Client: The target is a DUF4296 domain-containing protein from Opitutae.

Target sequence: MAPRRRLHAWIAAAALLLGTGCQPQALDEKVTVRDDLSFSMWLSRQSRDLTLTDRRDLTDALQQIKFTVMTASPGLTPAEQTQAAYAQLQGHTIREILSASYTLQHDRIAEEVAALLGREDRYRTVDPAKLNADAREFLEGFKGRMEQRRSEMQRLEDRRLLIETR

Starting binder: NDRRDREYREERIRLYRQLLQMLAKKIDNLREQIRFLAIRRIVDGEEREEDRREQRELSRELFRVIAQFAAAFREIVELLQ

Consultant: The structures here are predicted, and the binding outcomes are computed from them rather than measured.

Client: How does the binder fare with R12Q+K25R+F36I?

Consultant: This candidate is predicted to weaken binding greatly. In the starting binder's first helix, Arg12 hydrogen-bonds to target Gln81, Lys25 has no stable partner, and Phe36 sits in a largely hydrophobic target patch that includes Leu116, Tyr123, Phe138 and Phe142. The candidate cannot be placed reliably on the target, so there are no new contacts to show which substitution matters. The start remains the baseline.

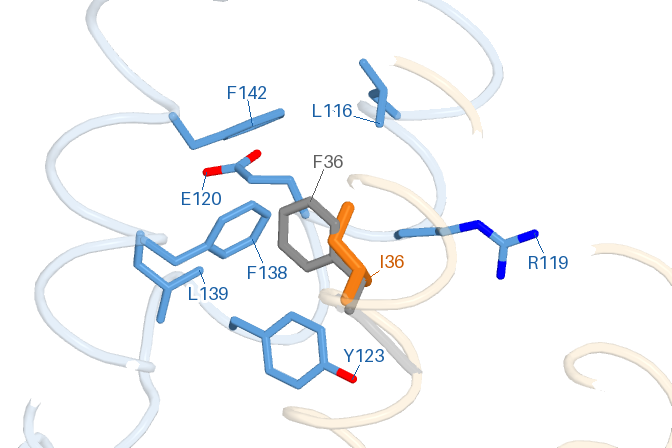
F36I is overlaid on the baseline pose near target Tyr123, Phe138 and Phe142, with the old side chain gray, the new one orange and target residues blue. Only one of the repeated predictions is pictured each time, with dashes for its possible hydrogen bonds; only those that persist from model to model count as bonds in the text.

Client: What about V43L+L58F?

Consultant: It underperforms in silico, so the baseline stays. Binder Leu43 keeps valine's contacts with target Tyr123 and Val126 and also reaches Leu131, while position 58, in the second helix, only grazes target Arg119 either way. Far along the first helix, binder Glu11 and Leu15 lose target Lys66. Extra bulk at one end may shift the other.

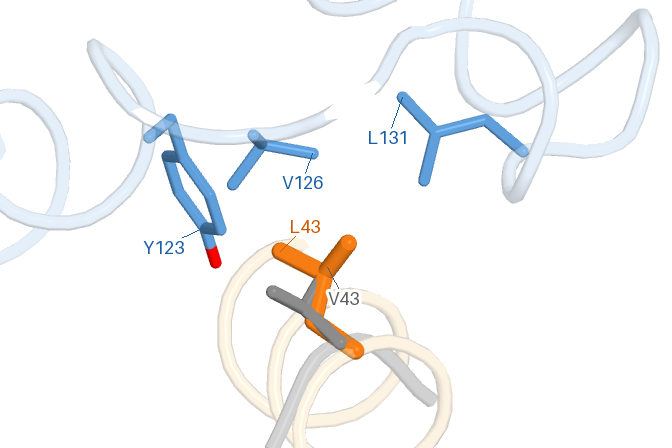
V43L is shown with target Tyr123, Val126 and Leu131.

Client: And N29V+R48P+E54D?

Consultant: These are expected to enhance affinity, and the candidate becomes the baseline. Binder Val29 lies against target Glu112, as asparagine does, and adds Leu116, a natural partner for a nonpolar side chain. Pro48 removes a positive charge in the binder's loop near target Arg122, and Asp54 preserves the salt bridge to target Arg119. Better packing and less repulsion could both contribute.

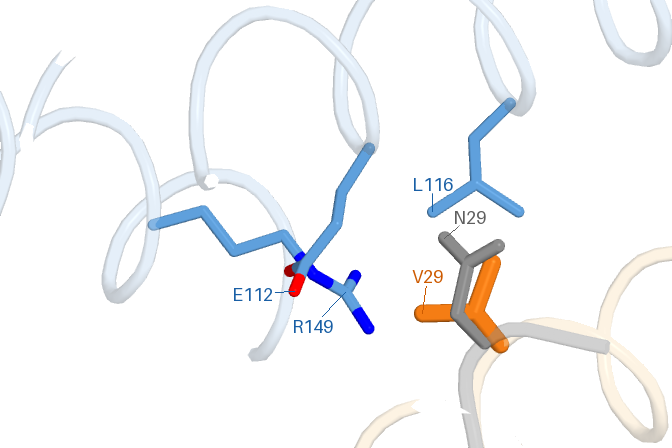
N29V is shown with target Glu112, Leu116 and Arg149.

Client: What happens with R12E+L15E+F36Y+L58E?

Consultant: The set is predicted to be severely damaging and is dropped. In the baseline, binder Leu15 rests against target Gln63, Lys66, Phe67 and Met70, where a charge would probably be costly to bury. Tyr36 would bring a hydroxyl to the target's aromatic patch, and Glu12 and Glu58 add more negative charge. With no dependable model of the complex, the cause stays uncertain.

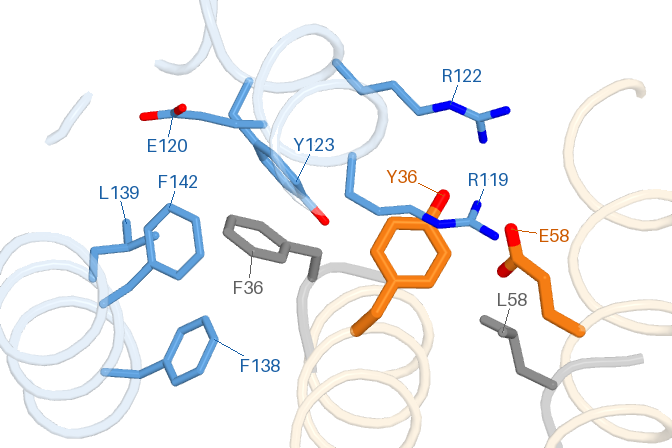
F36Y and L58E are overlaid on the baseline pose near target Arg119, Tyr123 and Phe138.

Client: How does M22Q+K25R+E32D+Q55R compare?

Consultant: It outperforms the baseline in silico and replaces it. Where binder Lys25 only brushes target Glu112, Arg25 forms a salt bridge, although it also nears target Arg149. The shorter binder Asp32 keeps target Phe138, Phe142 and the Arg145 bridge, giving up Leu116 and Arg149. Binder Gln22 meets target Phe67 as methionine does, and position 55 has no steady partner. The new bridge may explain the gain, which comes despite lost hydrogen bonds from binder Gln33 and Arg35.

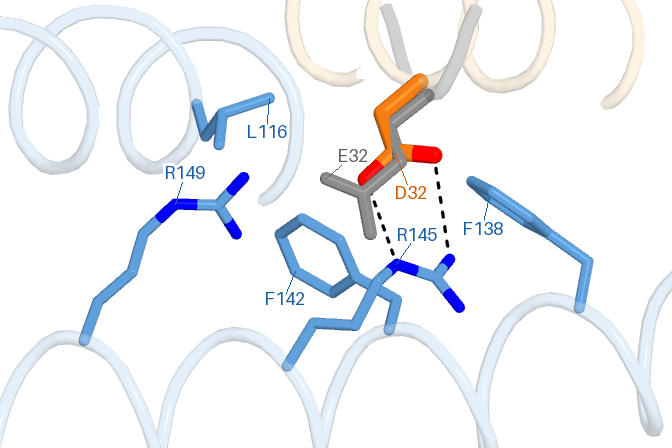
E32D is shown with target Phe138, Phe142, Arg145 and Arg149.

Client: What does Q18M+V43A do?

Consultant: The pair is predicted to strengthen binding and is carried forward. Binder Met18 retains target Gln64 and Phe67 and adds Gln63, and its flexible, nonpolar chain plausibly suits the phenylalanine ring. Binder Ala43 merely skims target Val126 and Lys130, whereas valine packs against Val126, and binder Asp51 loses its bridge to target Arg122. The contacts point toward methionine, but its effect is not isolated.

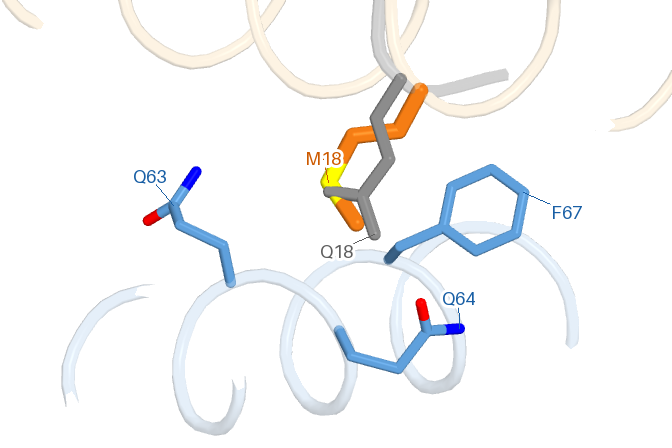
Q18M is shown with target Gln63, Gln64 and Phe67.

Client: And R14K+Q33D?

Consultant: Affinity is expected to fall sharply, so neither is kept. Binder position 14 hardly reaches target Gln63 with either residue. Asp33 adds a salt bridge to target Arg119, which glutamine only lies against, but binder Asp54 loses its own bridge to that arginine and Phe36 loses its packing there. Binder Val29 also leaves target Glu112. The new acid may be competing for an arginine that is already well engaged.

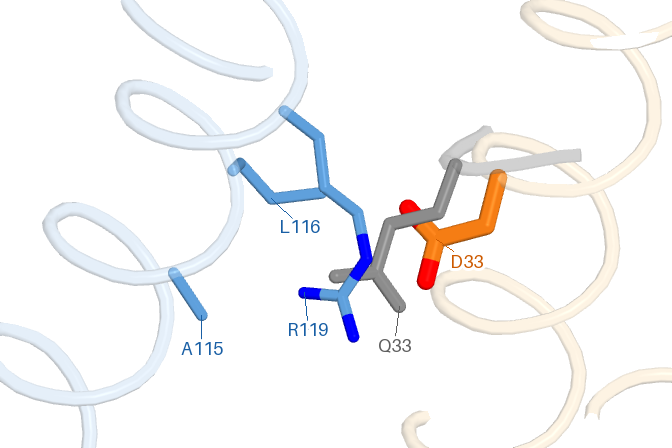
Q33D is shown with target Ala115, Leu116 and Arg119.

Client: What comes of R12Q+F36I+D44E?

Consultant: This candidate is predicted to be beneficial and becomes the baseline. Binder position 12 trades a glancing contact with target Met70 for packing against Pro78. Ile36 holds target Arg119, Tyr123, Phe138 and Phe142 but gives up Glu120 and Leu139, and position 44 stays unengaged. Binder Tyr8, Leu37 and Ile39 gain target Ala79, Arg122 and Val126, respectively, suggesting that the helix settles better along its length.

R12Q, K25R and F36I, which together fare badly on the starting binder, are now all present. Their effect apparently depends on the surrounding sequence.

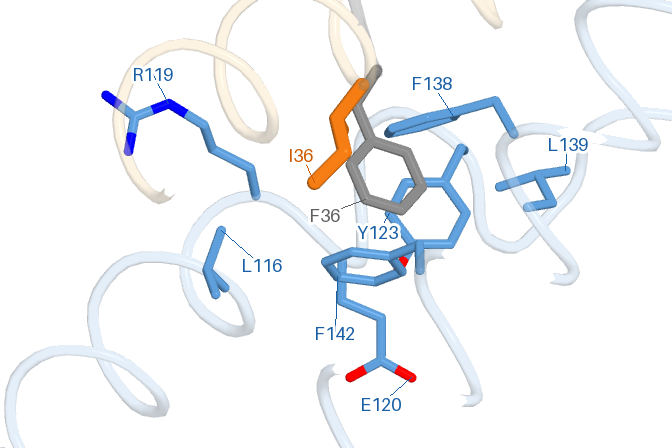
F36I is shown with target Arg119, Tyr123, Phe138 and Phe142.

Client: How about Y8E+E11R+Q33E?

Consultant: It underperforms badly in silico and is set aside. Binder Glu8 keeps target Pro78 but loses Ala79. Arg11 forfeits glutamate's hydrogen bond to target Gln63 and salt bridge to Lys66, as might be expected from reversing a charge beside lysine. Binder Glu33 gains a bridge to target Arg119, yet binder Gln12, Tyr16 and Ile39 all lose some packing. Again, an added salt bridge is no guarantee of improvement.

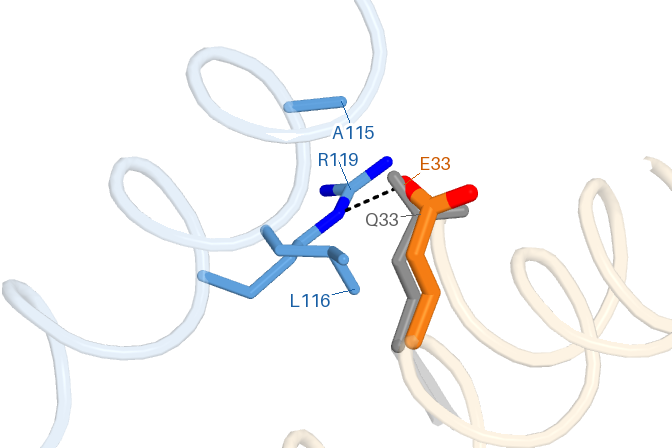
Q33E is shown with target Ala115, Leu116 and Arg119.

Client: And Y8E+E11D+R35D?

Consultant: The combination is predicted to be about neutral, leaving the baseline in place. Binder Asp11 preserves the links to target Gln63 and Lys66, despite lying near target Asp36. Binder Asp35 lies against target Phe138 as arginine does, and Glu8 again loses target Ala79. Since Y8E is tolerated in this model, the previous candidate's decline more likely comes from E11R, Q33E or both.

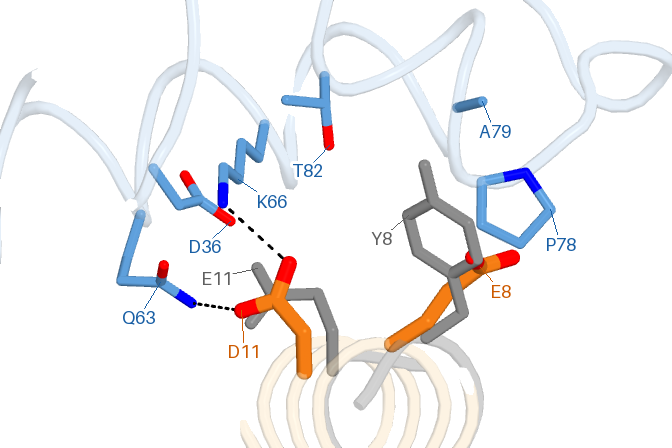
E11D and Y8E are shown with target Asp36, Gln63, Lys66, Pro78 and Ala79.

Client: What is the prediction for R25M+R40Y+I42V?

Consultant: It is expected to reduce affinity and is not adopted. Binder Met25 cannot form arginine's bridge to target Glu112. Tyr40 removes a like charge beside target Arg122 and adds packing with Val126, while Val42 loses isoleucine's faint contacts around target Asn132. Binder Leu37 and Ile39 also slip off target Arg122 and Tyr123, respectively. These losses seem to outweigh the relief from repulsion.

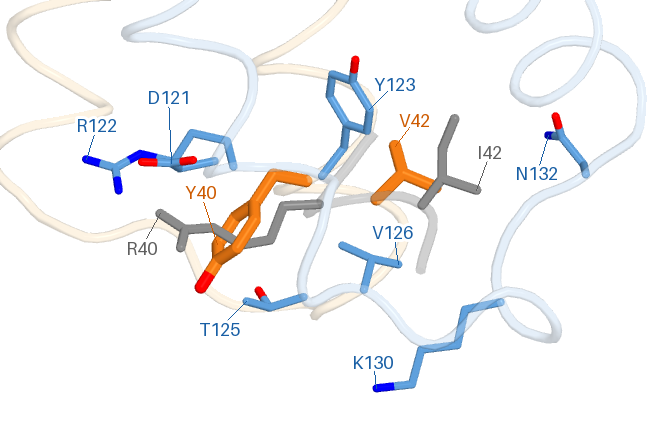
R40Y and I42V are shown with target Arg122, Val126, Lys130 and Asn132.

Client: Where does V29S+R56E land?

Consultant: It is predicted to be strongly deleterious, so the baseline holds. Small, polar Ser29 only brushes target Glu112, Leu116 and Arg149, where valine packs against the first two. Binder Tyr8 and Gln12 lose packing too. Binder position 56 has no stable target contact before or after, making serine the likelier cause, though the charge reversal could act indirectly.

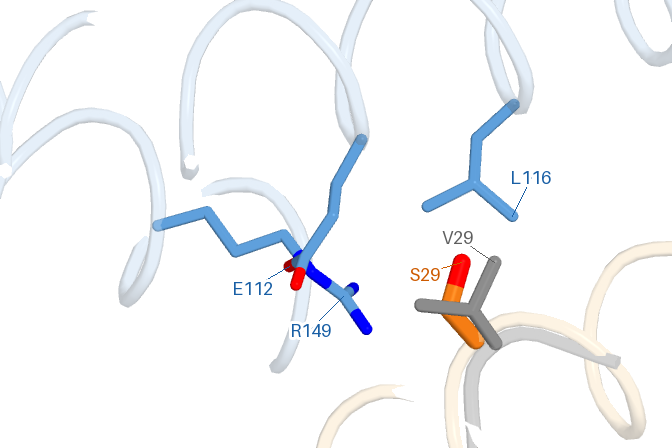
V29S is shown with target Glu112, Leu116 and Arg149.

Client: What about E11L+A43R?

Consultant: Binding is predicted to weaken markedly, and both are discarded. Leucine cannot reproduce binder Glu11's polar links to target Gln63 and Lys66, and arginine puts a long, charged chain where binder Ala43 now meets target Val126. Either could matter, but no trustworthy bound arrangement emerges to tell them apart.

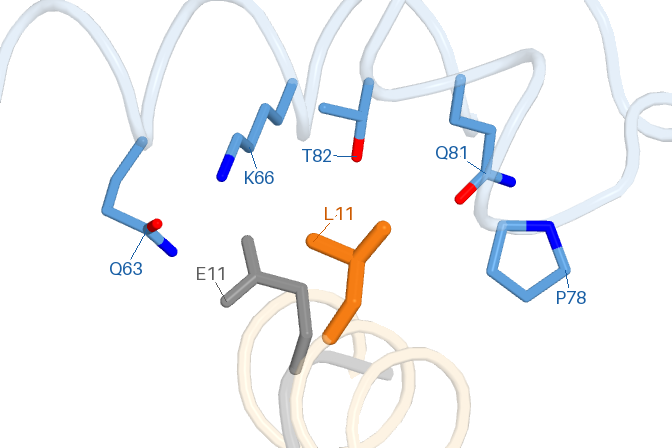
E11L is overlaid on the baseline pose near target Gln63, Lys66 and Pro78.

Client: How does M18F+I36L+D51L do?

Consultant: It underperforms by a wide margin in silico, and the baseline is unchanged. Binder Phe18 loses target Gln63, and Leu36 keeps target Phe138 and Phe142 but loses Arg119 and Tyr123. Binder Asp51 bridges to target Arg122 in the current baseline, whereas Leu51 finds no partner. Every substituted site gives something up, so the blame may be shared.

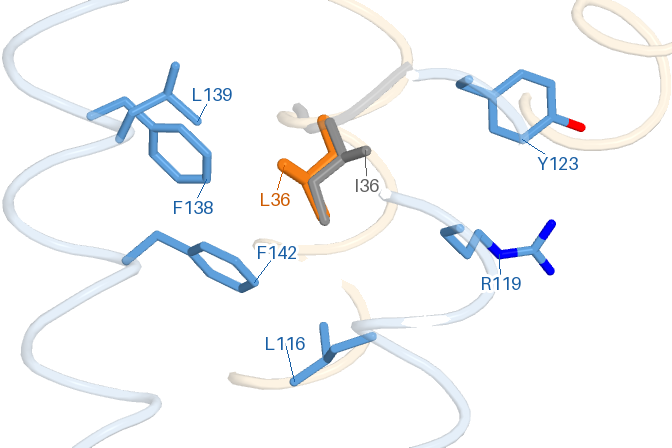
I36L is shown with target Arg119, Tyr123, Phe138 and Phe142.

Client: And V29A+I36L+E50Y?

Consultant: These are predicted to be highly damaging and are not kept. Binder Ala29 no longer reaches target Leu116, and Tyr50 exchanges a salt bridge with target Arg122 for a hydrogen bond and packing. Binder Met18 also loses target Phe67. Here Leu36 keeps all of isoleucine's partners and adds target Glu120, so lost packing at that position cannot explain both leucine candidates.

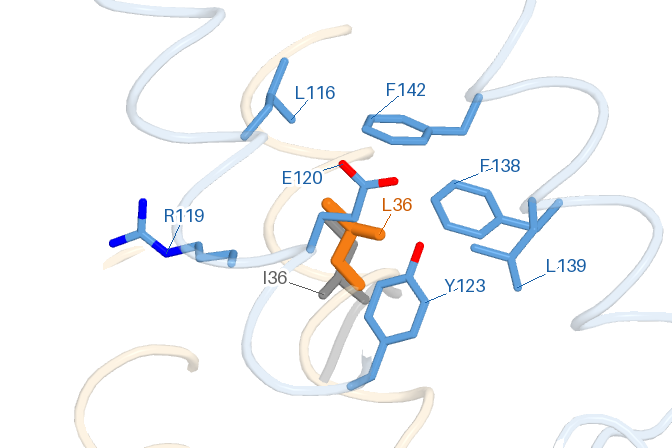
I36L is shown with target Arg119, Glu120, Tyr123, Phe138 and Phe142.

Client: Which design comes out best overall?

Consultant: The one carrying R12Q+Q18M+M22Q+K25R+N29V+E32D+F36I+V43A+D44E+R48P+E54D+Q55R. It far outperforms the start in silico, and its interface is predicted with confidence.

Final binder: NDRRDREYREEQIRLYRMLLQQLARKIDVLRDQIRILAIRRIAEGEEPEEDRRDRRELSRELFRVIAQFAAAFREIVELLQ

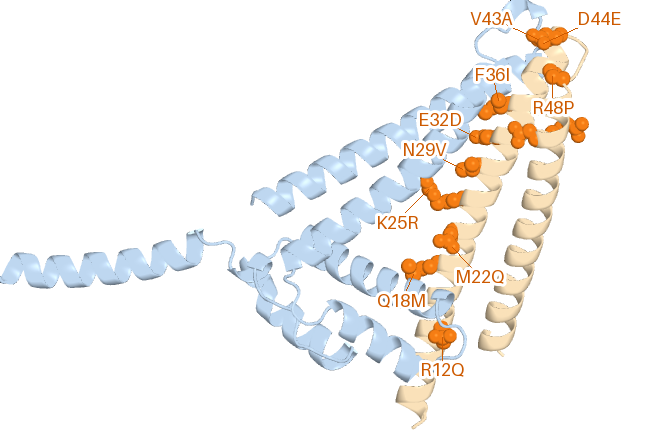
The final complex shows the target in pale blue and the binder in pale orange, with side chains that differ from the start as orange spheres.

Client: So what does this target want from a binder?

Consultant: The predictions favor a long helix that covers two hydrophobic patches. Binder Leu15, Tyr16, Met18 and Leu19 cover the patch at target Phe67 and Met70, while binder Ile36 and Ile39 cover the one around target Tyr123 and Phe138. Between them, binder position 29 seems to need enough nonpolar bulk to reach target Leu116, as valine has.

Around that packing, they favor complementary charges: an acid at binder position 11 for target Lys66, arginine at 25 for target Glu112, an acid at 32 for target Arg145, and acids at 50, 51 and 54 on the second helix for target Arg122 and Arg119.

On the binder, they argue against losing the acid at 11, charging 15, shrinking 29, placing an acid at 33, using leucine at 36 or putting a large residue at 43. These cautions are inferred from combined substitutions, and a different background can change the result. In these models, a new contact tends to help when the existing interface stays largely intact around it.